We begin with a 92-residue minibinder resting against a DUF4362 domain-containing protein from Bacillaceae. Everything that follows, structures and outcomes alike, is computed rather than measured.

The target: MIKIKKTSKLLGTVDMHGDIENIDRFKKFINNFDKGQKDSIRVIRYTTEGDPVLRDLEYDGEAIISTFDTRRDKYGKGSINTATCESIEEVETAERTDYLLDDCENIADHTILVIWK

The starting design: RIKKRKASEKYEDHDFEVRLKSGRTVKGSVRSYTDEDDPRNIIYALYFTDPKSGAHHRNFYWLPPAPGGDNPKRLRELMKRAKPIVRRLLDR

In silico complex, binder last:
């Protein structure tokens, strides 16, 4: 019997209102960025109405290109925002850790992911 | 480059109640968290207790940026949505 392995690079990290699936992929992206190694990831978060909002991050070894896609948000008008960022800030509080894009040009929303304890 | 810090933060609770079809009342709040070192970093969470089971729920809802980026506008939108969200989750 042949074992079938899923390719983890095709899976994004999904934040289901604080319940995060595939968080190890996000941690790998963060580690690759910290080491200067190229990587890309999709982070999906849901609005209060349950609509998906997509953030694609591409690190080319020098900068992160963030594409923030809200077109599936039925509540709002929807848009695509593309920003170039040089850093990520990890902010720890008592209840959570926030990952924020920083040193950015043309950023609409800098929050990548919120990880609750 | 990853920048790391620990943050001091404040929070505010914005309470609400919603009556379910069963006649039970759900008490909940929208909690806003503000980062005292970075006012751009504002997080919202929805808290409520299932009145039947007593289970405590914390749902981490997020709104896309509103036109203008106004924090009071984001809070008003989430407060409007909190009751329908609680009903959808508990009145199924």
């Amino acid at each position: 019997m042949i074992k079938i392995k899923k390719t983890s690079k095709l899976l994004g990290t999904v934040d289901m209102h604080g319940d995060i699936e595939n968080i190890d992929r996000f941690k790998k992206f963060i580690n690759n960025f910290d080491k200067g190694q190229k990587d890309s990831i999709r982070v999906i978060r849901y609005t209060t109405e349950g609509d998906p909002v997509l953030r694609d991050l591409e690190y080319d070894g020098e900068a992160i290109i963030s594409t923030f896609d809200t077109r599936r948000d039925k509540y709002g008008k929807g848009s695509i925002n593309t920003a170039t960022c040089e850093s990520i800030e990890e902010v720890e509080t008592a209840e959570r850790t926030d990952y924020l894009l920083d040193d950015c040009e043309n950023i609409a929303d800098h929050t990548i992911l919120v990880i609750w304890k | 480059r990853i920048k790391k810090r620990k943050a001091s933060e404040k929070y505010e609770d914005h309470d609400f109640e919603v009556r379910l079809k069963s006649g039970r009342t759900v008490k909940g709040s929208v909690r806003s968290y503000t980062d005292e070192d970075d006012p751009r970093n504002i997080i919202y969470a929805l808290y409520f207790t299932d009145p039947k089971s007593g289970a405590h729920h914390r749902n981490f809802y997020w709104l896309p940026p509103a036109p203008g980026g106004d924090n009071p506008k984001r809070l008003r939108e989430l407060m409007k949505r909190a009751k329908p969200i609680v009903r959808r989750l508990l009145d199924r």

The binder's first strand pairs with the target strand running through Ile88 to Glu92. Its second and third strands lie over target Arg96 and Trp116, while a loop and a helix meet the region around target Thr48.

## Design 1

Our first edit, Lys3→Glu, is predicted to be harmless. In the binder's first strand, Lys3 forms salt bridges with target Asp102 and Asp103 and backbone hydrogen bonds with target Ile88 and Glu90. Glutamate keeps no steady contact, and the binder sits differently, which may be how it accommodates the reversed charge.

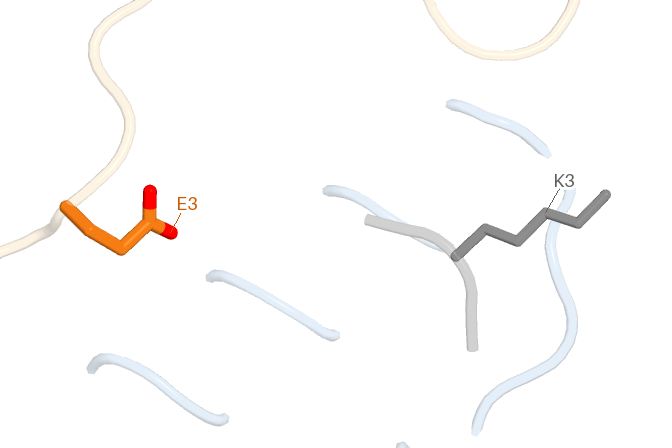
Lys3→Glu, with the old side chain gray and the new orange; target residues, blue in these close-ups, are too distant to appear. In every panel, a dashed line is a polar contact in that particular model; the text counts only contacts that most of the models share.

## Design 2

With Lys3→Ser, the predicted effect is neutral. The small polar side chain has no lasting contact with the target, and the pose again differs. The lysine's salt bridges seem dispensable when another pose is available.

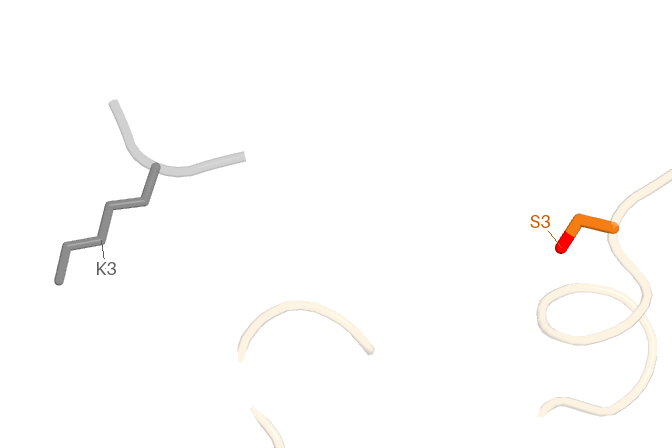
Lys3→Ser, with no target residue close enough to draw.

## Design 3

Asn41→Phe is computed to be unfavorable. From the binder's third strand, asparagine hydrogen-bonds to target Asp98 and touches Leu100. Phenylalanine leans on target His110 instead. Its ring cannot donate that hydrogen bond, a plausible reason for the loss.

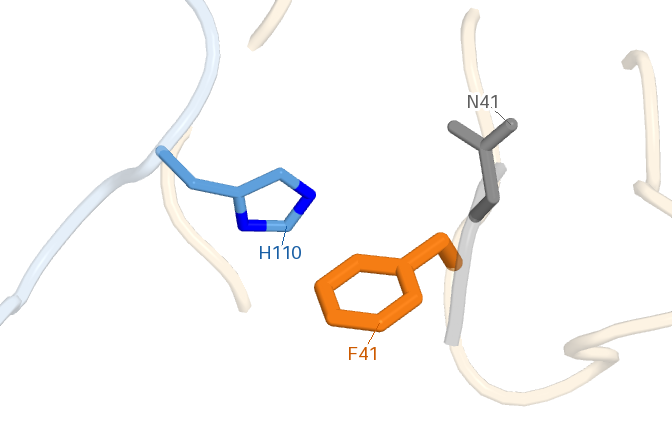
Asn41→Phe beside target His110.

## Design 4

Arg1→Asp + Arg31→Glu + Tyr61→Ile is expected to give a much weaker binder. Arg1 loses its backbone bond to target Ile88, second-strand Arg31 its glancing contact with target Glu95, and loop residue Tyr61 its packing against target His17 and Thr48. The pose changes. Adding negative charge near an acidic surface may hurt, but we cannot separate the edits.

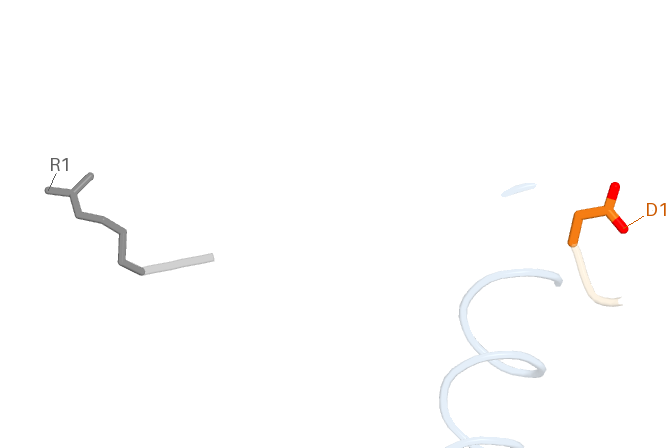
Arg1→Asp, with no target residue within drawing range.

## Design 5

Pro64→Tyr leaves predicted binding about where it was. In this binder loop, proline rests on target Thr47, whereas tyrosine reaches target Phe68. Meanwhile binder Trp62 loses Phe68, and its neighbors lose target His17 and Thr48, so gains and losses may cancel.

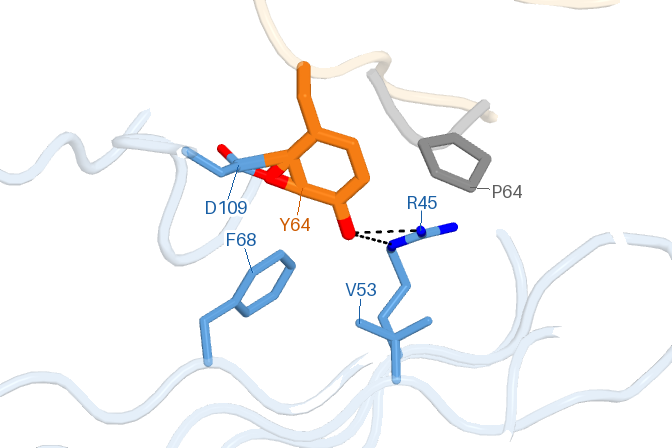
Pro64→Tyr with target Arg45, Val53, Phe68 and Asp109.

## Design 6

Lys3→Val makes the design less likely to bind, by the model. Valine holds none of the lysine's contacts, the pose shifts, and binder Asn41 lets go of target Asp98 and Leu100. Glutamate and serine also gave up the salt bridges, so the shifted fit is a likelier explanation than lost charge alone.

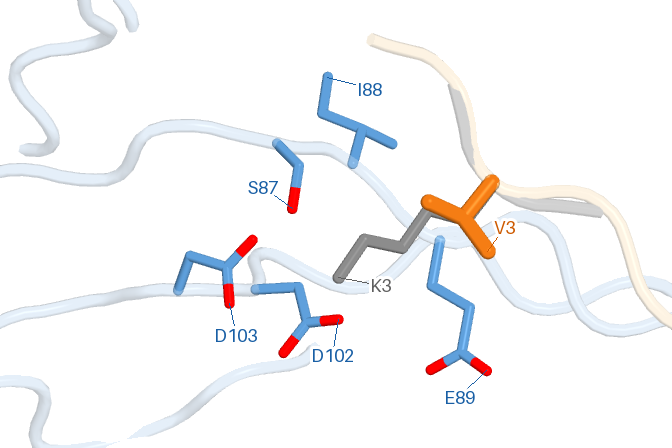
Lys3→Val with target Ser87, Ile88, Glu89, Asp102 and Asp103.

## Design 7

Tyr33→Arg is predicted to be harmful. This second-strand tyrosine hydrogen-bonds to target Glu95 and lies against Arg96 and Trp116. Arginine instead pairs with target Asp102 as the binder shifts, and binder Phe60 loses target Gly18 and Trp116. The salt bridge apparently cannot replace that aromatic packing.

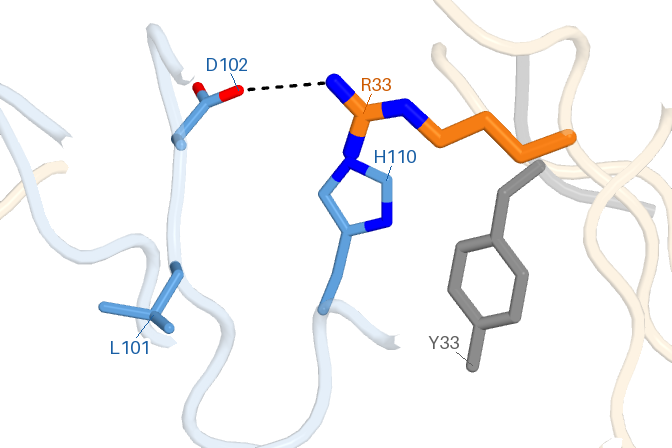
Tyr33→Arg near target Leu101, Asp102 and His110.

## Design 8

For Lys6→Arg + Arg31→Lys + Leu78→Gln, the predicted effect is strongly negative. Originally, strand residues Lys6 and Arg31 graze target Glu92 and Glu95 respectively, and helix residue Leu78 sits against target Thr48. Now no reliable pose emerges. Leu78→Gln changes the chemistry most, but any of these edits could be responsible.

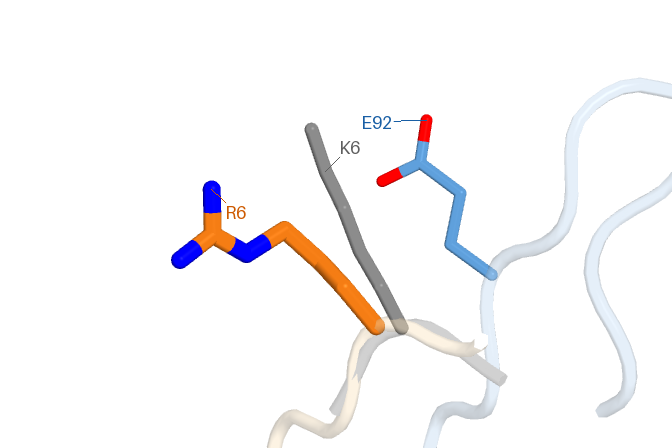
Lys6→Arg beside target Glu92.

## Design 9

Tyr47→Glu is computed to be very unfavorable. The third-strand tyrosine only brushes target Glu95, yet with glutamate the complex has no dependable pose. So light a contact hardly explains this; repulsion from Glu95 or a disturbed binder fold might.

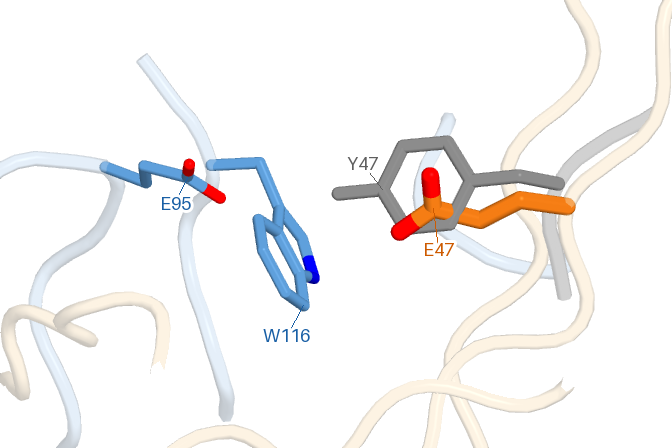
Tyr47→Glu with target Glu95 and Trp116.

## Design 10

Ile43→Val is predicted to make little difference. Though a carbon shorter, valine preserves the third strand's packing against target Arg96 and Trp116, suggesting that either branched hydrophobic residue fits. Elsewhere, binder Glu77 loses its hydrogen bond to target Tyr75. The starting design remains the running best.

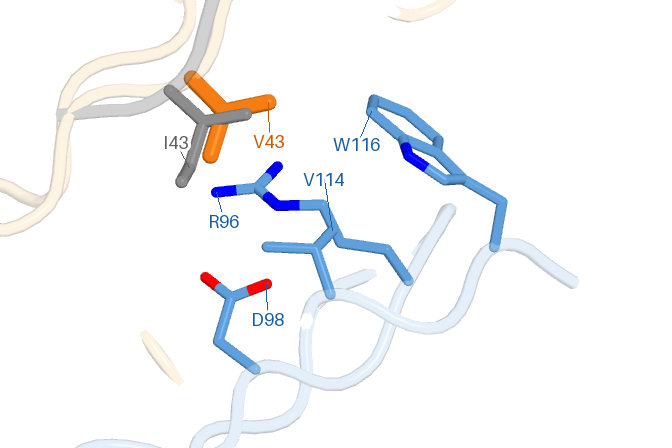
Ile43→Val among target Arg96, Asp98, Val114 and Trp116.

## Design 11

Leu46→Ile is predicted to be helpful and becomes the running best. Neither side chain at this third-strand position steadily touches the target. However, binder Trp62 gains a backbone hydrogen bond with target Tyr46, binder Arg58 reaches target Trp116, and binder Phe60 trades packing on target His17 and Gly18 for Val114. Isoleucine favors strands and may indirectly reposition the nearby loop.

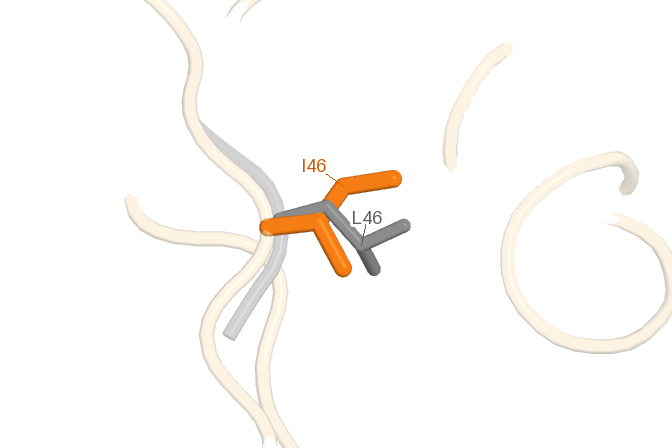
Leu46→Ile, with no target residue near enough to show.

## Design 12

Added to that new running best, Glu9→Leu is expected to give a weaker binder. In the first strand, glutamate forms a salt bridge with target Arg96; leucine merely packs against it and Thr93. Binder Arg31 and Tyr33 also lose polar bonds to target Glu95. In this setting, the added packing seems insufficient compensation.

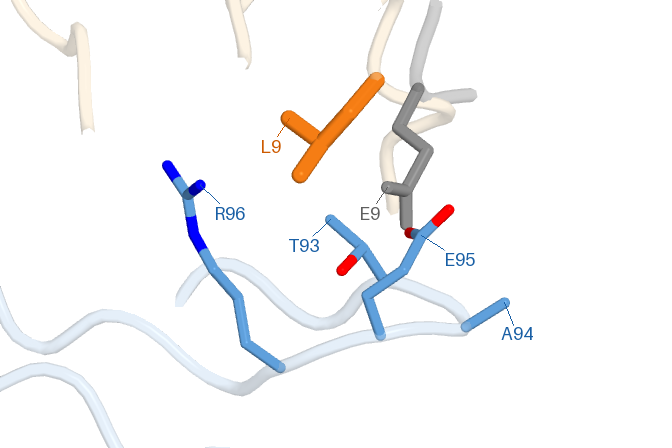
Glu9→Leu with target Thr93, Ala94, Glu95 and Arg96.

## Design 13

The predicted effect of Pro84→Arg is negative. Neither residue makes steady target contact from this position in the binder's helix, so there is no direct explanation. Farther away, binder Ala45 and Arg58 lose target Trp116, and binder Tyr47 loses a hydrogen bond to target Glu95.

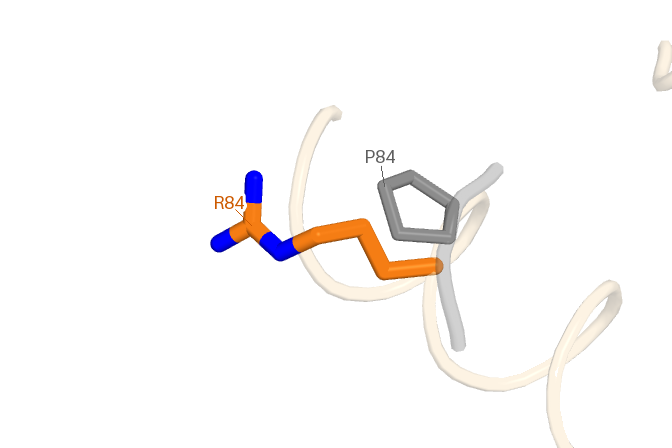
Pro84→Arg, with no target residue close enough to appear.

## Design 14

With Ile2→Arg + Lys3→Arg + Asn41→Asp, binding is far less likely, by the model. No trustworthy pose remains. Ile2 had nestled against target Ile30, Phe33, Asp34 and Ile88, a largely hydrophobic patch ill suited to arginine. Lys3 had paired with target Asp102 and Asp103, and Asn41 with target Asp98, which aspartate could repel. The individual costs are unknown.

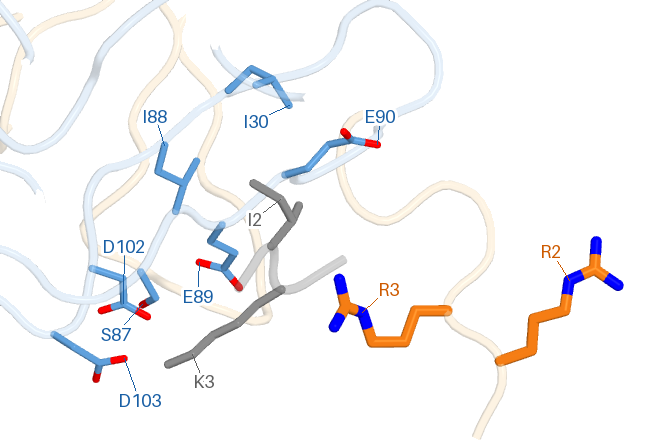
Ile2→Arg and Lys3→Arg near target Ile30, Ile88, Glu89, Asp102 and Asp103.

## Design 15

Ala45→Gly + Arg58→Gln + Pro65→Ser is predicted to be very harmful. Strand residues Ala45 and Arg58 had both touched target Trp116, while loop residue Pro65 skimmed target Ala108 and Asp109. The model now cannot place the binder with confidence. Thinner packing and a more flexible backbone may both contribute.

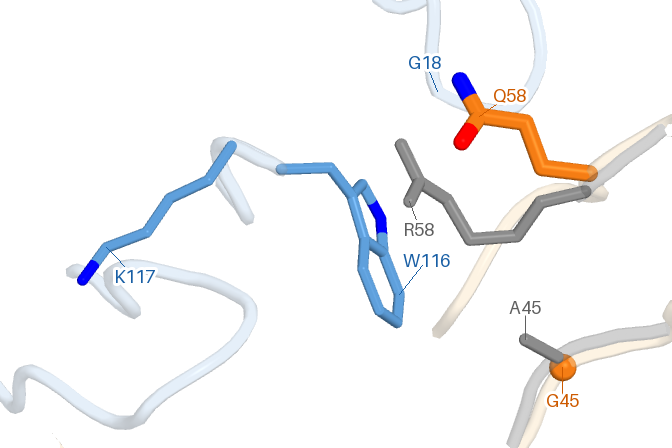
Ala45→Gly and Arg58→Gln with target Gly18, Trp116 and Lys117.

## Design 16

Glu9→Leu + Tyr61→Pro + Pro67→Val is computed to be favorable, and all three edits enter the running best. Leu9 trades the salt bridge for packing on target Thr93, Glu95 and Arg96. Pro61 keeps target His17 and Thr48 but releases Thr47, while loop position 67 makes no steady contact either way. Binder Asn59 gains a hydrogen bond to target His17, and binder Arg58 one to the backbone of target Lys117.

Glu9→Leu alone was predicted to hurt, so context matters. Proline may stiffen the loop usefully, though its contribution is not isolated.

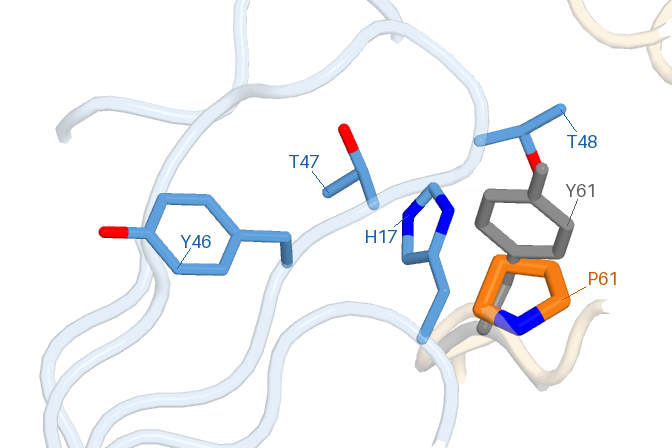
Tyr61→Pro with target His17, Tyr46, Thr47 and Thr48.

## Design 17

Trp62→Asn + Leu75→Val + Pro84→Arg is expected to produce a far weaker binder. The loop's tryptophan spans target Arg45, Thr47, Val53, Phe68 and Thr70 and hydrogen-bonds to Tyr46 and Asp109. Asparagine retains only Arg45 and Val53. In the binder's helix, position 75 still has no steady contact, while Arg84 gains a salt bridge to target Glu49. Losing the large ring is a likely cause, but Pro84→Arg was also computed to be unfavorable alone.

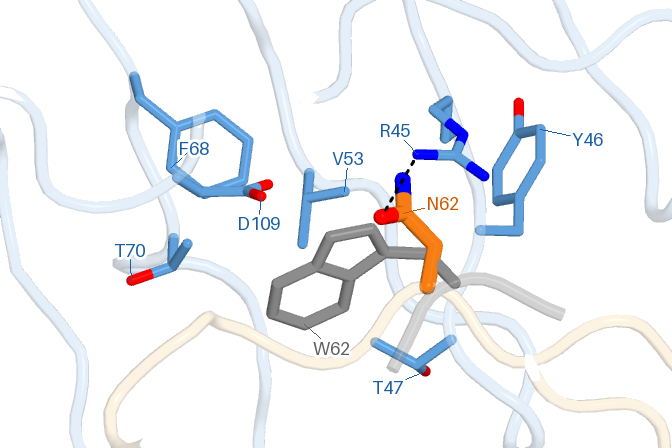
Trp62→Asn among target Arg45, Thr47, Val53, Phe68, Thr70 and Asp109.

## Design 18

Pro65→Ser on its own has a negative predicted effect. Proline now rests against target Asp109, and serine does not hold that contact. Proline's ring probably supplies both packing surface and loop rigidity.

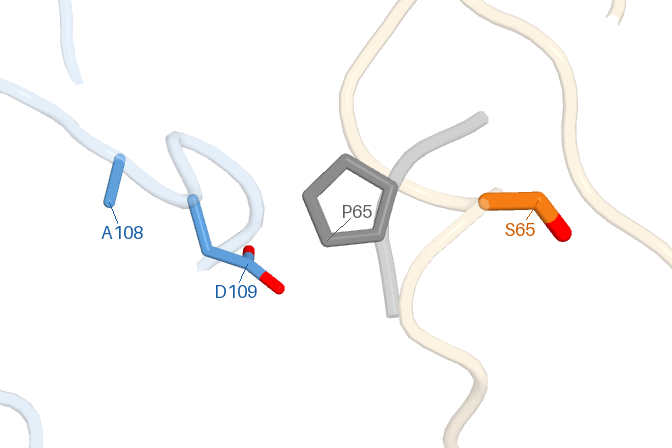
Pro65→Ser beside target Ala108 and Asp109.

## Design 19

Leu63→Tyr is more likely to bind than the running best, by the model, and replaces it. Leucine only grazes target Thr48 and Asp109, whereas tyrosine settles against Thr48. Binder Arg81 gains a hydrogen bond to that threonine and a salt bridge with target Asp73, and binder Ala45 regains target Trp116. The broader ring may seat the loop and helix more snugly.

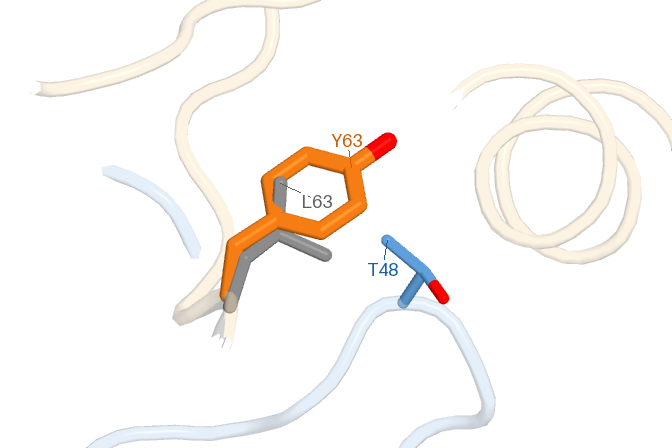
Leu63→Tyr beside target Thr48.

## What the target wants

The overall best is design 19, carrying Glu9→Leu + Leu46→Ile + Tyr61→Pro + Leu63→Tyr + Pro67→Val. It is expected to be a much stronger binder than the start, with a confidently modelled interface.

Its sequence: RIKKRKASLKYEDHDFEVRLKSGRTVKGSVRSYTDEDDPRNIIYAIYFTDPKSGAHHRNFPWYPPAVGGDNPKRLRELMKRAKPIVRRLLDR

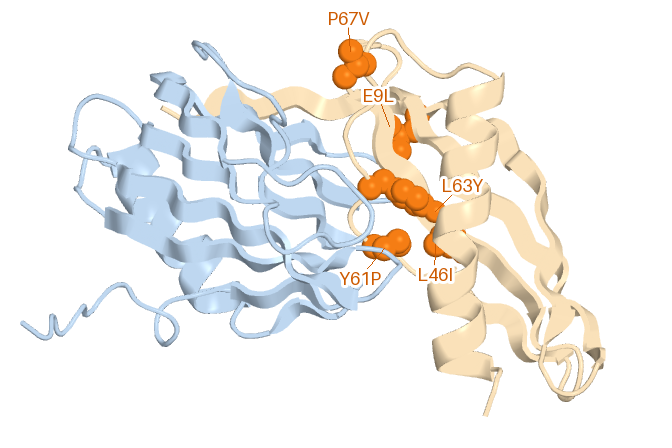
The final complex, target pale blue and binder pale orange, with side chains that differ from the start as orange spheres.

The predictions favor an opening strand paired with target Ile88 to Glu92, with hydrophobic binder Ile2 beside target Ile30 and Phe33. Across the sheet, they favor aromatic Tyr33 and small Ala45 against target Trp116, a branched hydrophobic residue at binder position 43, and Asn41 as a hydrogen-bond partner for target Asp98. In the binder's loop, they favor broad Trp62 over target Val53 and Phe68, Tyr63 against target Thr48, and rigid Pro65, with Ile46 apparently helping indirectly. The binder's helix adds Arg81 and Arg88 beside target Thr48 and Glu49. Support for Ile2, Ala45 and Trp62 comes from contacts and combined edits, and for those arginines from contacts alone.

The predictions argue against glutamate at binder position 47, arginine at 33 or 84, phenylalanine at 41, valine at 3 and serine at 65. Leucine at 9 is favored only alongside the accompanying loop edits. Above all, they favor preserving the close packing around target Trp116 and Thr48, even over gaining a new salt bridge.